# A nanobody against a Mycoplasmatota DNA methyltransferase

An asparagine just beyond a hydrophobic strand marked this site, offering hydrogen bonds through both its backbone and its side chain. It belongs to the target, a site-specific DNA-methyltransferase (adenine-specific) from Mycoplasmatota, of which the sequence below may be a single domain. All structures and binding outcomes described here were computed, and none was measured in the laboratory.

Target sequence: MINLISIKNPNLILEPSSGTGNFYFELIKKYDKNNVKAIEIDKKIAHKNAIIDSYFNTAFKADVIIGNTPYVSFKDIQNKPQSNLLFHKPNLYMFFFEKAIHDLNENGELIFIVPNSILTNTSNKKINEEIYNNF

Starting nanobody: EVQLVESGGGLVQPGGSLRLSCAASGFTFSRASMAWFRQAPGKEREFVAESNPFGVLIYGASVVGRFTMSRDDSKNTVYLQMNSLRAEDTAVYYCAALRLDSSSDEFEYWGQGTLVTVSS

This is the structural model for those sequences.
């Protein structure tokens, strides 16, 4: 899993939805714990080193953003983030992609894991337009 | 004319490795998302991996940790390094492309595919 990271000495690795720590505890085996931040909104499942908060309330800039995205239908998102995507009522993971692209340092790596059934959302036009700035 | 040409498929034993390549032409490669999909006979096509020019890497859950996607913009080529292969990885593997300035939400260009067979 963490061998997907090609940057050798990242200053900050961010895991935006860390859960019980599956990626986090592997990351700190290889990287300095002080350079790894993990966020989890649900205090009932958050591991001991997680920042208990919404990713959307945070202001990190990272060299690597990595992990599973939450997969939550729009109607079930309790605190919808402020976003240009709101009128399209997307799955929560699209909001994670939108924010992560902006939180990524120049030449940074974004590595997300998604269900294999996704055919179109990884190339969603709205995400591409946000990256490309063609407005 | 857009072309995506896959190569590197073949027969391999379980636990083995293969490296797939996809050579691209006819569009601005540095401004495109590139992806690998696969389709086993009688099954729906499924997502394997995606790489875009901004450093975004996305993996399907069934291959994460075993497959590594990379791109070489100087050669207009993407690669899929497949390790720890299993029988369920047997499929035709397709290279696909989507230009960042496209109006489509779906991949526009597809290669002919390369067959990977994982069998004793």
């Amino acid at each position: 899993m963490i061998n997907l990271i090609s940057i050798k000495n990242p200053n900050l690795i961010l895991e935006p939805s860390s859960g019980t720590g599956n990626f986090y505890f592997e990351l700190i085996k290889k990287y300095d714990k002080n350079n790894v931040k993990a966020i989890e909104i649900d205090k009932k499942i958050a591991h001991k080193n997680a920042i208990i908060d919404s990713y959307f309330n945070t202001a990190f800039k990272a060299d690597v953003i990595i992990g599973n995205t939450p997969y939550v239908s729009f109607k079930d998102i309790q605190n919808k983030p402020q976003s240009n995507l709101l009128f399209h009522k997307p799955n929560l993971y699209m909001f994670f992609f939108e924010k992560a692209i902006h939180d990524l340092n120049e030449n940074g790596e974004l590595i997300f894991i998604v269900p294999n059934s996704i055919l179109t959302n990884t190339s969603n036009k709205k995400i591409n337009e946000e990256i490309y700035n063609n407005f | 004319e857009v072309q995506l040409v896959e190569s590197g498929g073949g027969l391999v034993q379980p636990g083995g490795s293969l490296r797939l390549s996809c050579a691209a032409s006819g569009f601005t490669f540095s401004r495109a998302s590139m992806a690998w999909f696969r389709q086993a006979p009688g099954k729906e096509r499924e997502f394997v991996a995606e790489s875009n020019p901004f450093g975004v890497l996305i993996y399907g859950a069934s291959v994460v940790g075993r497959f590594t996607m990379s791109r070489d913009d100087s050669k207009n080529t993407v690669y899929l390094q497949m390790n720890s292969l299993r029988a369920e990885d047997t499929a035709v593997y397709y290279c696909a492309a989507l230009r960042l300035d496209s109006s489509s939400d779906e991949f526009e260009y597809w290669g002919q595919g390369t067959l990977v067979t994982v069998s004793s």

Residues are numbered sequentially along each chain, without an antibody numbering scheme. In the starting model, binder G55, L57, Y59 and A61 paired backbone to backbone with the target strand from L110 to V114. The framework met the asparagine, target N116, while CDR1 and CDR3 reached the helix bearing target Y132.

## 1. R to K at position 31 and V to F at position 56

Binder R31 in CDR1 hydrogen-bonded to target Y132, and V56 in CDR2 rested on target L110. With both substitutions, the modelled interface improved greatly, and this variant became the current lead.

K31 lay against Y132, while F56 reached target F97, I101 and L104 as well as L110, although binder G55 lost its backbone bond to L110. The larger ring probably filled a hydrophobic pocket, but neither substitution was tested alone.

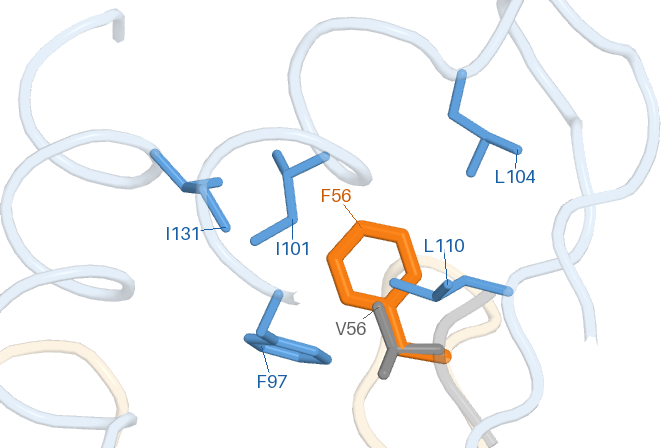
V to F at position 56 is shown with the old side chain gray, the new one orange, and target F97, I101, L104, L110 and I131 blue. Each close-up shows one of several predicted models, with close polar atoms joined by dashes; only those that persist from model to model count as bonds in the text.

## 2. Y to F at position 59 and L to Y at position 100

Binder Y59 in CDR2 contacted target L4 and I111 and made backbone bonds to F112 and V114, while L100 in CDR3 touched target N128. The variant was predicted to bind far worse.

It had no reliable binding pose. Either the missing hydroxyl at 59 or the added bulk at 100 could have been responsible.

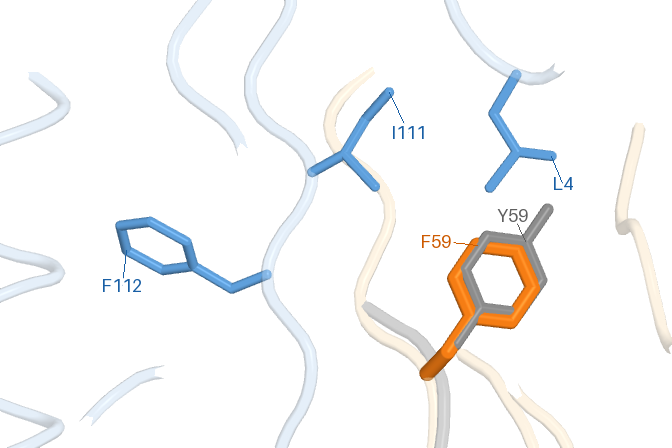
Y to F at position 59 is shown beside target L4, I111 and F112.

## 3. Y to R at position 59

Binder Y59, lying over target L4 and I111, was next replaced alone. This variant heavily underperformed the current lead in silico.

The nanobody could not be placed with confidence. A flexible, charged arginine was presumably a poor replacement for a ring covering aliphatic side chains.

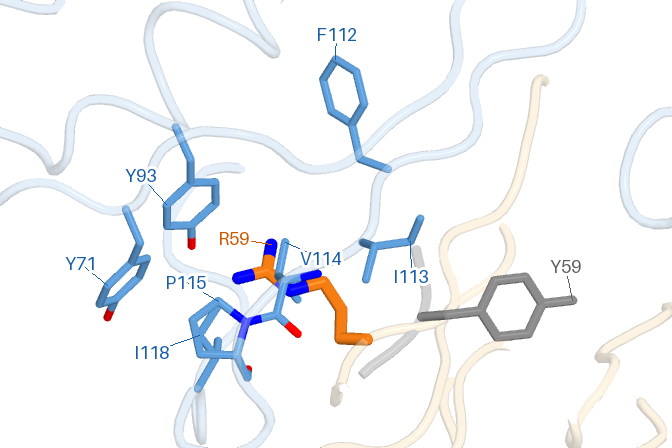
Y to R at position 59 is overlaid on the earlier pose, with target Y71, Y93, F112 to P115 and I118.

## 4. I to W at position 58

Binder I58 in CDR2 sat against target F97 and V114. With tryptophan there, the modelled interface deteriorated sharply.

No dependable pose emerged. Position 58 lay between two strand-pairing residues, so an indole too large for the space may have forced the backbones apart.

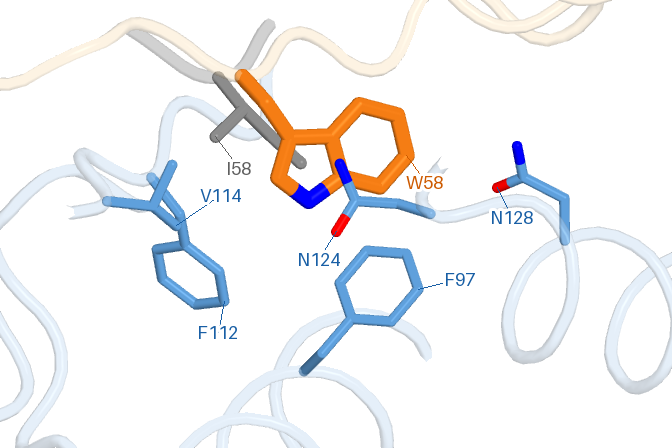
I to W at position 58 appears among target F97, F112, V114, N124 and N128.

## 5. K to R at position 31 and F to I at position 56

Binder K31 touched target Y132, and F56 occupied the pocket formed by target F97, I101, L104 and L110. The pair of substitutions was predicted to bind worse.

R31 still met Y132, whereas I56 reached only target L110 and I131. Poorer filling of the pocket seemed the likelier cause, though the arginine could have contributed.

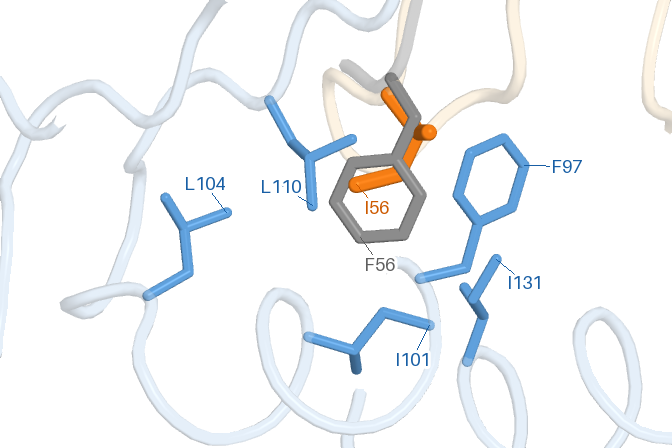
F to I at position 56 is shown with target F97, I101, L104, L110 and I131.

## 6. G to S at position 55

Binder G55 in CDR2 only grazed target E109 and L110. The serine variant outperformed the current lead in silico and replaced it.

S55 contacted E109 and restored the backbone bond to L110. Binder F47 and E50 gained contacts in the target loop around N121 and T122, while binder L57 lost its packing against I111. Being less flexible than glycine, serine may have steadied the end of the paired strand.

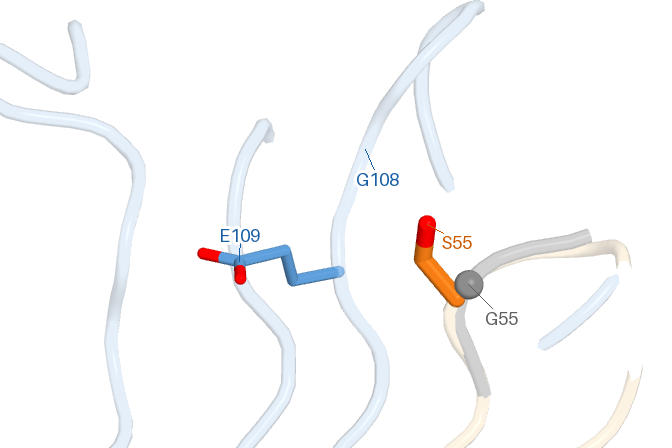
G to S at position 55 is shown next to target G108 and E109.

## 7. D to Y at position 101 and F to Y at position 107

In the binder's CDR3, D101 rested on target Y132, and F107 on target T120 and N121. Predicted binding was much worse with the two tyrosines.

Y101 kept Y132 and added a hydrogen bond to target N133, but Y107 scarcely reached N121, and the framework lost packing against target N116 and L119. Weaker contact with this loop may have outweighed gains on the helix, though the substitutions were not separated.

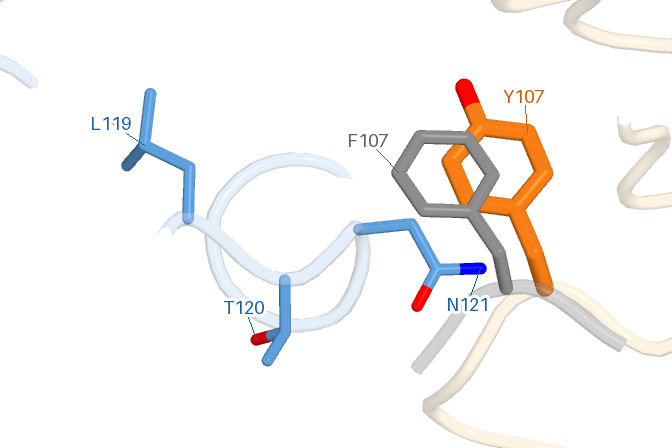
F to Y at position 107 appears beside target L119, T120 and N121.

## 8. F to Y at position 56

In the current lead, binder F56 touched target F97, I101, L104, L110 and I131. Adding a hydroxyl made the modelled interface deteriorate greatly.

Y56 touched the same residues, and only the packing of binder E50 against target N121 disappeared, so the contacts did not explain so large an effect. One possibility was the cost of burying a polar group in a nonpolar pocket.

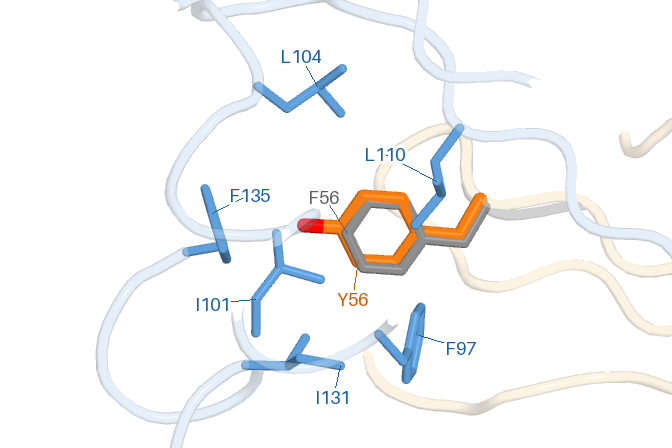
F to Y at position 56 is shown among target F97, I101, L104, L110, I131 and F135.

## 9. S to L at position 104

Binder S104 in CDR3 had no consistent partner on the target. The leucine variant underperformed in silico.

L104 merely brushed target K125. Binder F56 gained target F135, but contacts from binder K31, F47 and E50 to target Y132, N116 and N121, respectively, were lost. Leucine apparently found no hydrophobic partner and may have shifted the pose.

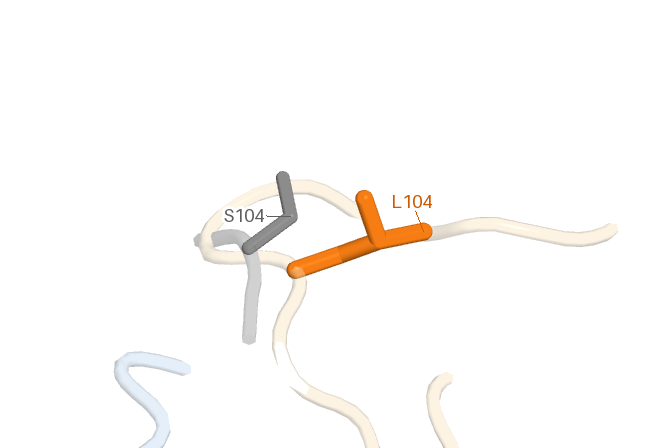
S to L at position 104 is shown with no target residue near enough to draw.

## 10. F to L at position 54

Binder F54 in CDR2 lay against target I131 and F135. The variant was predicted to bind better and was carried forward as the current lead.

L54 kept both partners, while binder S55 lost its backbone bond to target L110 and F56 lost touch with I131. These contacts did not account for the gain, although a smaller hydrophobic side chain may have fitted more easily.

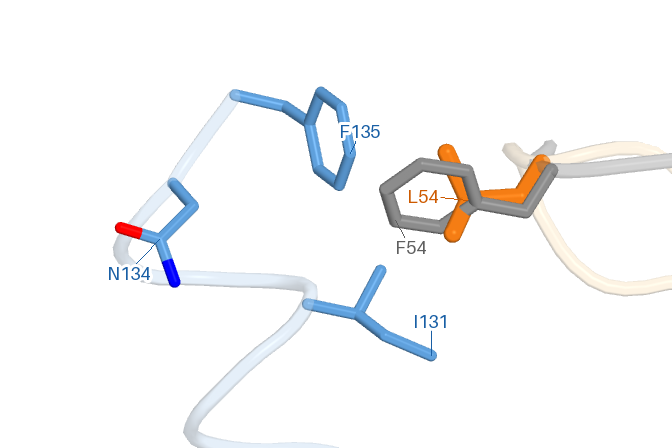
F to L at position 54 appears with target I131, N134 and F135.

## 11. N to G at position 52 and F to I at position 56

Binder N52 in CDR2 made marginal contact with target I131, and F56 sat among target F97, I101, L104 and L110. The modelled interface deteriorated when both were replaced.

G52 made no lasting contact, and I56 retained only F97 and L110. As in variant 5, isoleucine seemed too small to reach I101 and L104, but added flexibility from glycine could also have mattered.

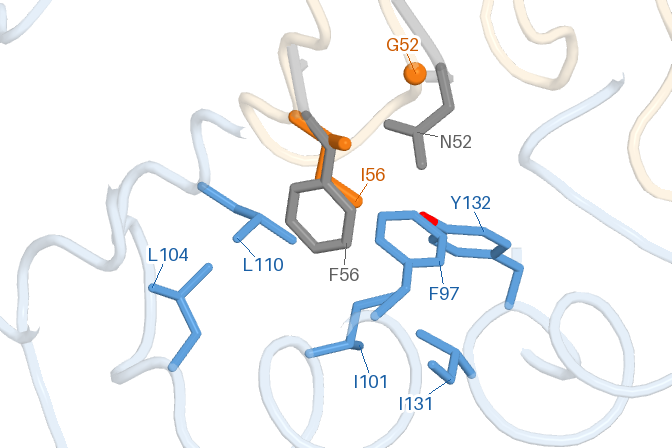
F to I at position 56 and N to G at position 52 are shown with target F97, I101, L104, L110, I131 and Y132.

## 12. F to Q at position 56

Glutamine alone replaced binder F56 in the same pocket of target F97, I101, L104 and L110. The result was predicted to bind far worse.

No trustworthy pose was found. An amide probably could not recover the hydrogen bonds it gave up on leaving water, consistent with the tyrosine result.

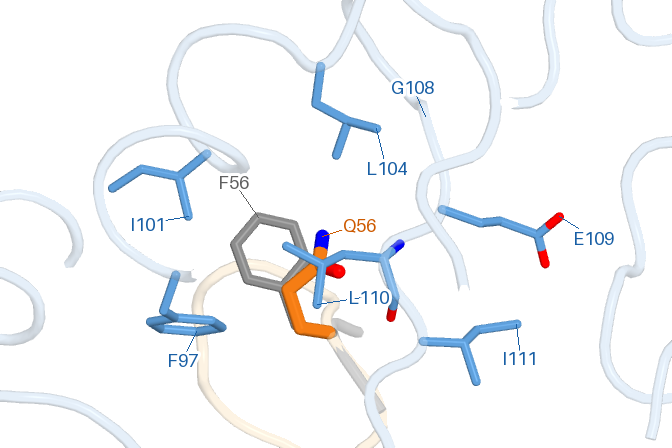
F to Q at position 56 is overlaid on the earlier pose, with target F97, I101, L104 and G108 to I111.

## 13. Y to D at position 59

Binder Y59 covered target L4 and I111 while its backbone paired with F112 and V114. Aspartate underperformed by a wide margin in silico.

The binding pose was uncertain. Since both charges fared poorly here, loss of the ring's packing or burial of a charge seemed likelier than a specific repulsion.

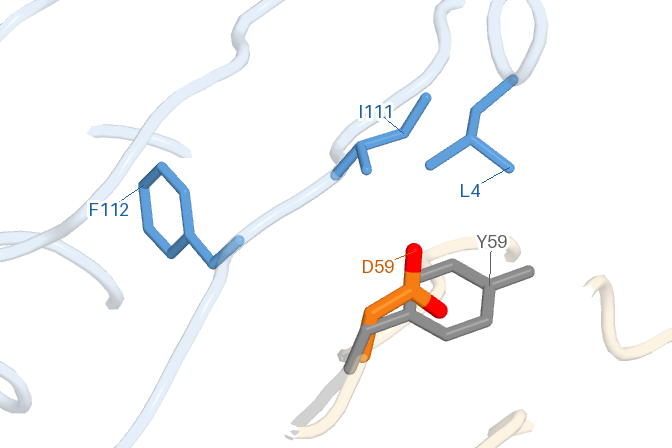
Y to D at position 59 is overlaid on the earlier pose beside target L4, I111 and F112.

## 14. L to D at position 100

Binder L100 now rested on target N128, I131 and Y132, along one face of a helix. With aspartate, the modelled interface deteriorated severely.

D100 only skimmed target K125. Binder K31 also lost its hydrogen bonds to the backbone of target Y132 and F135, and binder R45 lost target L119. A short, charged side chain probably could not settle on this largely nonpolar face.

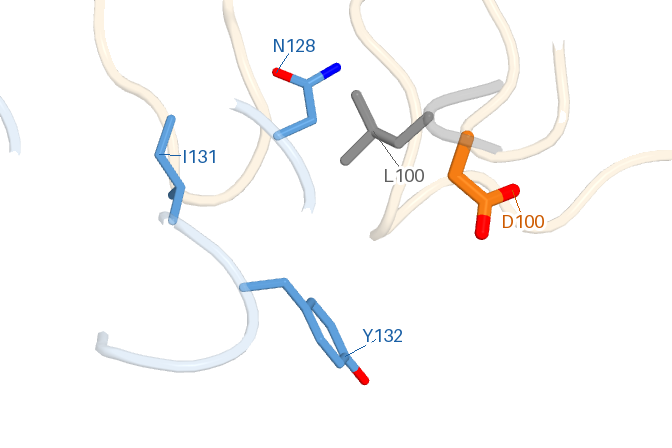
L to D at position 100 is shown against target N128, I131 and Y132.

## 15. L to H at position 100 and S to Q at position 103

Binder L100 contacted target N128, I131 and Y132, while S103, also in CDR3, lightly touched target K125. Predicted binding fell far below that of the current lead.

Q103 hydrogen-bonded to K125, but H100 made only glancing contact with target E129, and the same K31 bonds disappeared. The new polar contact apparently did not repay the lost leucine packing, though the individual effects remained unknown.

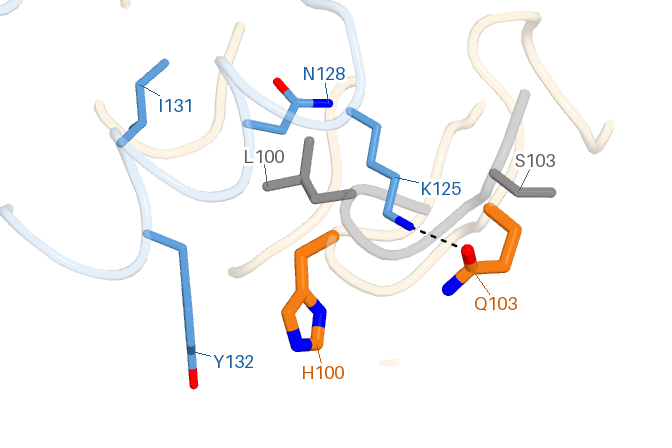
L to H at position 100 and S to Q at position 103 appear with target K125, N128, I131 and Y132.

## 16. I to P at position 58 and F to L at position 107

Binder I58 now touched target F112, V114 and T122, and F107 lay on target T120 and N121. In silico, the variant greatly underperformed.

It yielded no convincing pose. Proline lacks a backbone NH and tends to distort strands, making it a plausible cause, but removing the ring at 107 could have added to the loss.

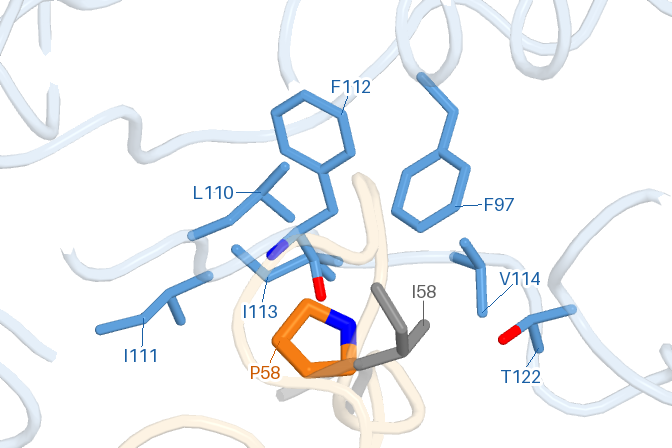
I to P at position 58 is overlaid on the earlier pose, with target F97, L110 to V114 and T122.

## 17. L to G at position 100 and D to L at position 105

Binder L100 met target N128, I131 and Y132, while D105 in CDR3 touched target T120 and shared a backbone bond with N121. This variant was predicted to bind much worse.

Neither G100 nor L105 held a stable contact, and the K31 bonds were again lost. CDR3 seemed to have loosened from both helix and loop, through either substitution or both.

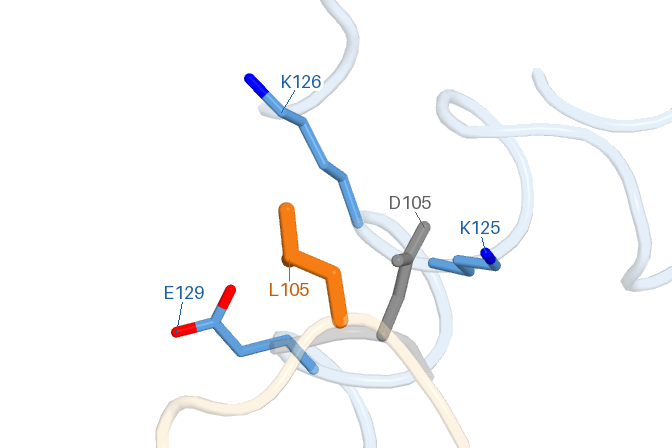
D to L at position 105 is shown with the old binder overlaid on the new pose, near target K125, K126 and E129.

## The resulting design and the target's preferences

The best design overall was variant 10, carrying R to K at position 31, F to L at position 54, G to S at position 55 and V to F at position 56. It was predicted to bind far better than the starting nanobody, with moderate confidence in the modelled interface.

Final nanobody: EVQLVESGGGLVQPGGSLRLSCAASGFTFSKASMAWFRQAPGKEREFVAESNPLSFLIYGASVVGRFTMSRDDSKNTVYLQMNSLRAEDTAVYYCAALRLDSSSDEFEYWGQGTLVTVSS

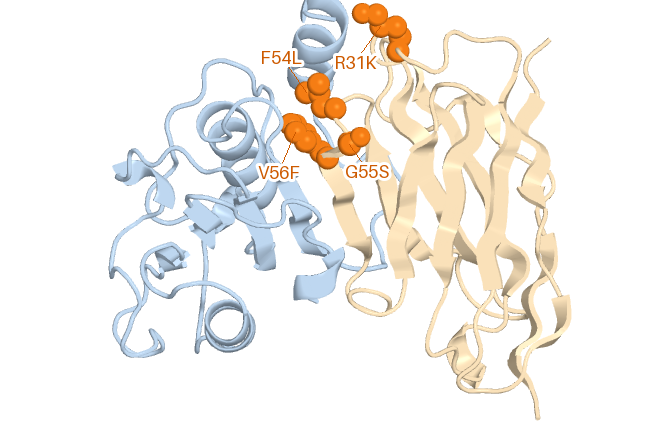
The final complex is shown with the target pale blue, the binder pale orange and the side chains that differ from the start as orange spheres.

The predictions favored a binder that paired its backbone with target L110 to V114 through positions 57, 59 and 61, with well-fitted hydrophobic side chains around that pairing. They preferred phenylalanine at 56 for the pocket, isoleucine at 58, tyrosine at 59, and leucines at 54 and 100 around target I131. Serine was favored over glycine at 55, whereas the value of lysine at 31 was never isolated. Binder F47, E50, S62, D105 and F107 held the target loop from N116 to T122 and appeared worth keeping, although none was tested alone.

The models disfavored polar groups at 56, tryptophan at 58, either charge at 59, aspartate at 100 and leucine at 104. Paired substitutions also cast doubt on isoleucine at 56, proline at 58 and the other replacements for L100. New peripheral hydrogen bonds did not rescue predicted binding when packing against the target's helix or loop was lost.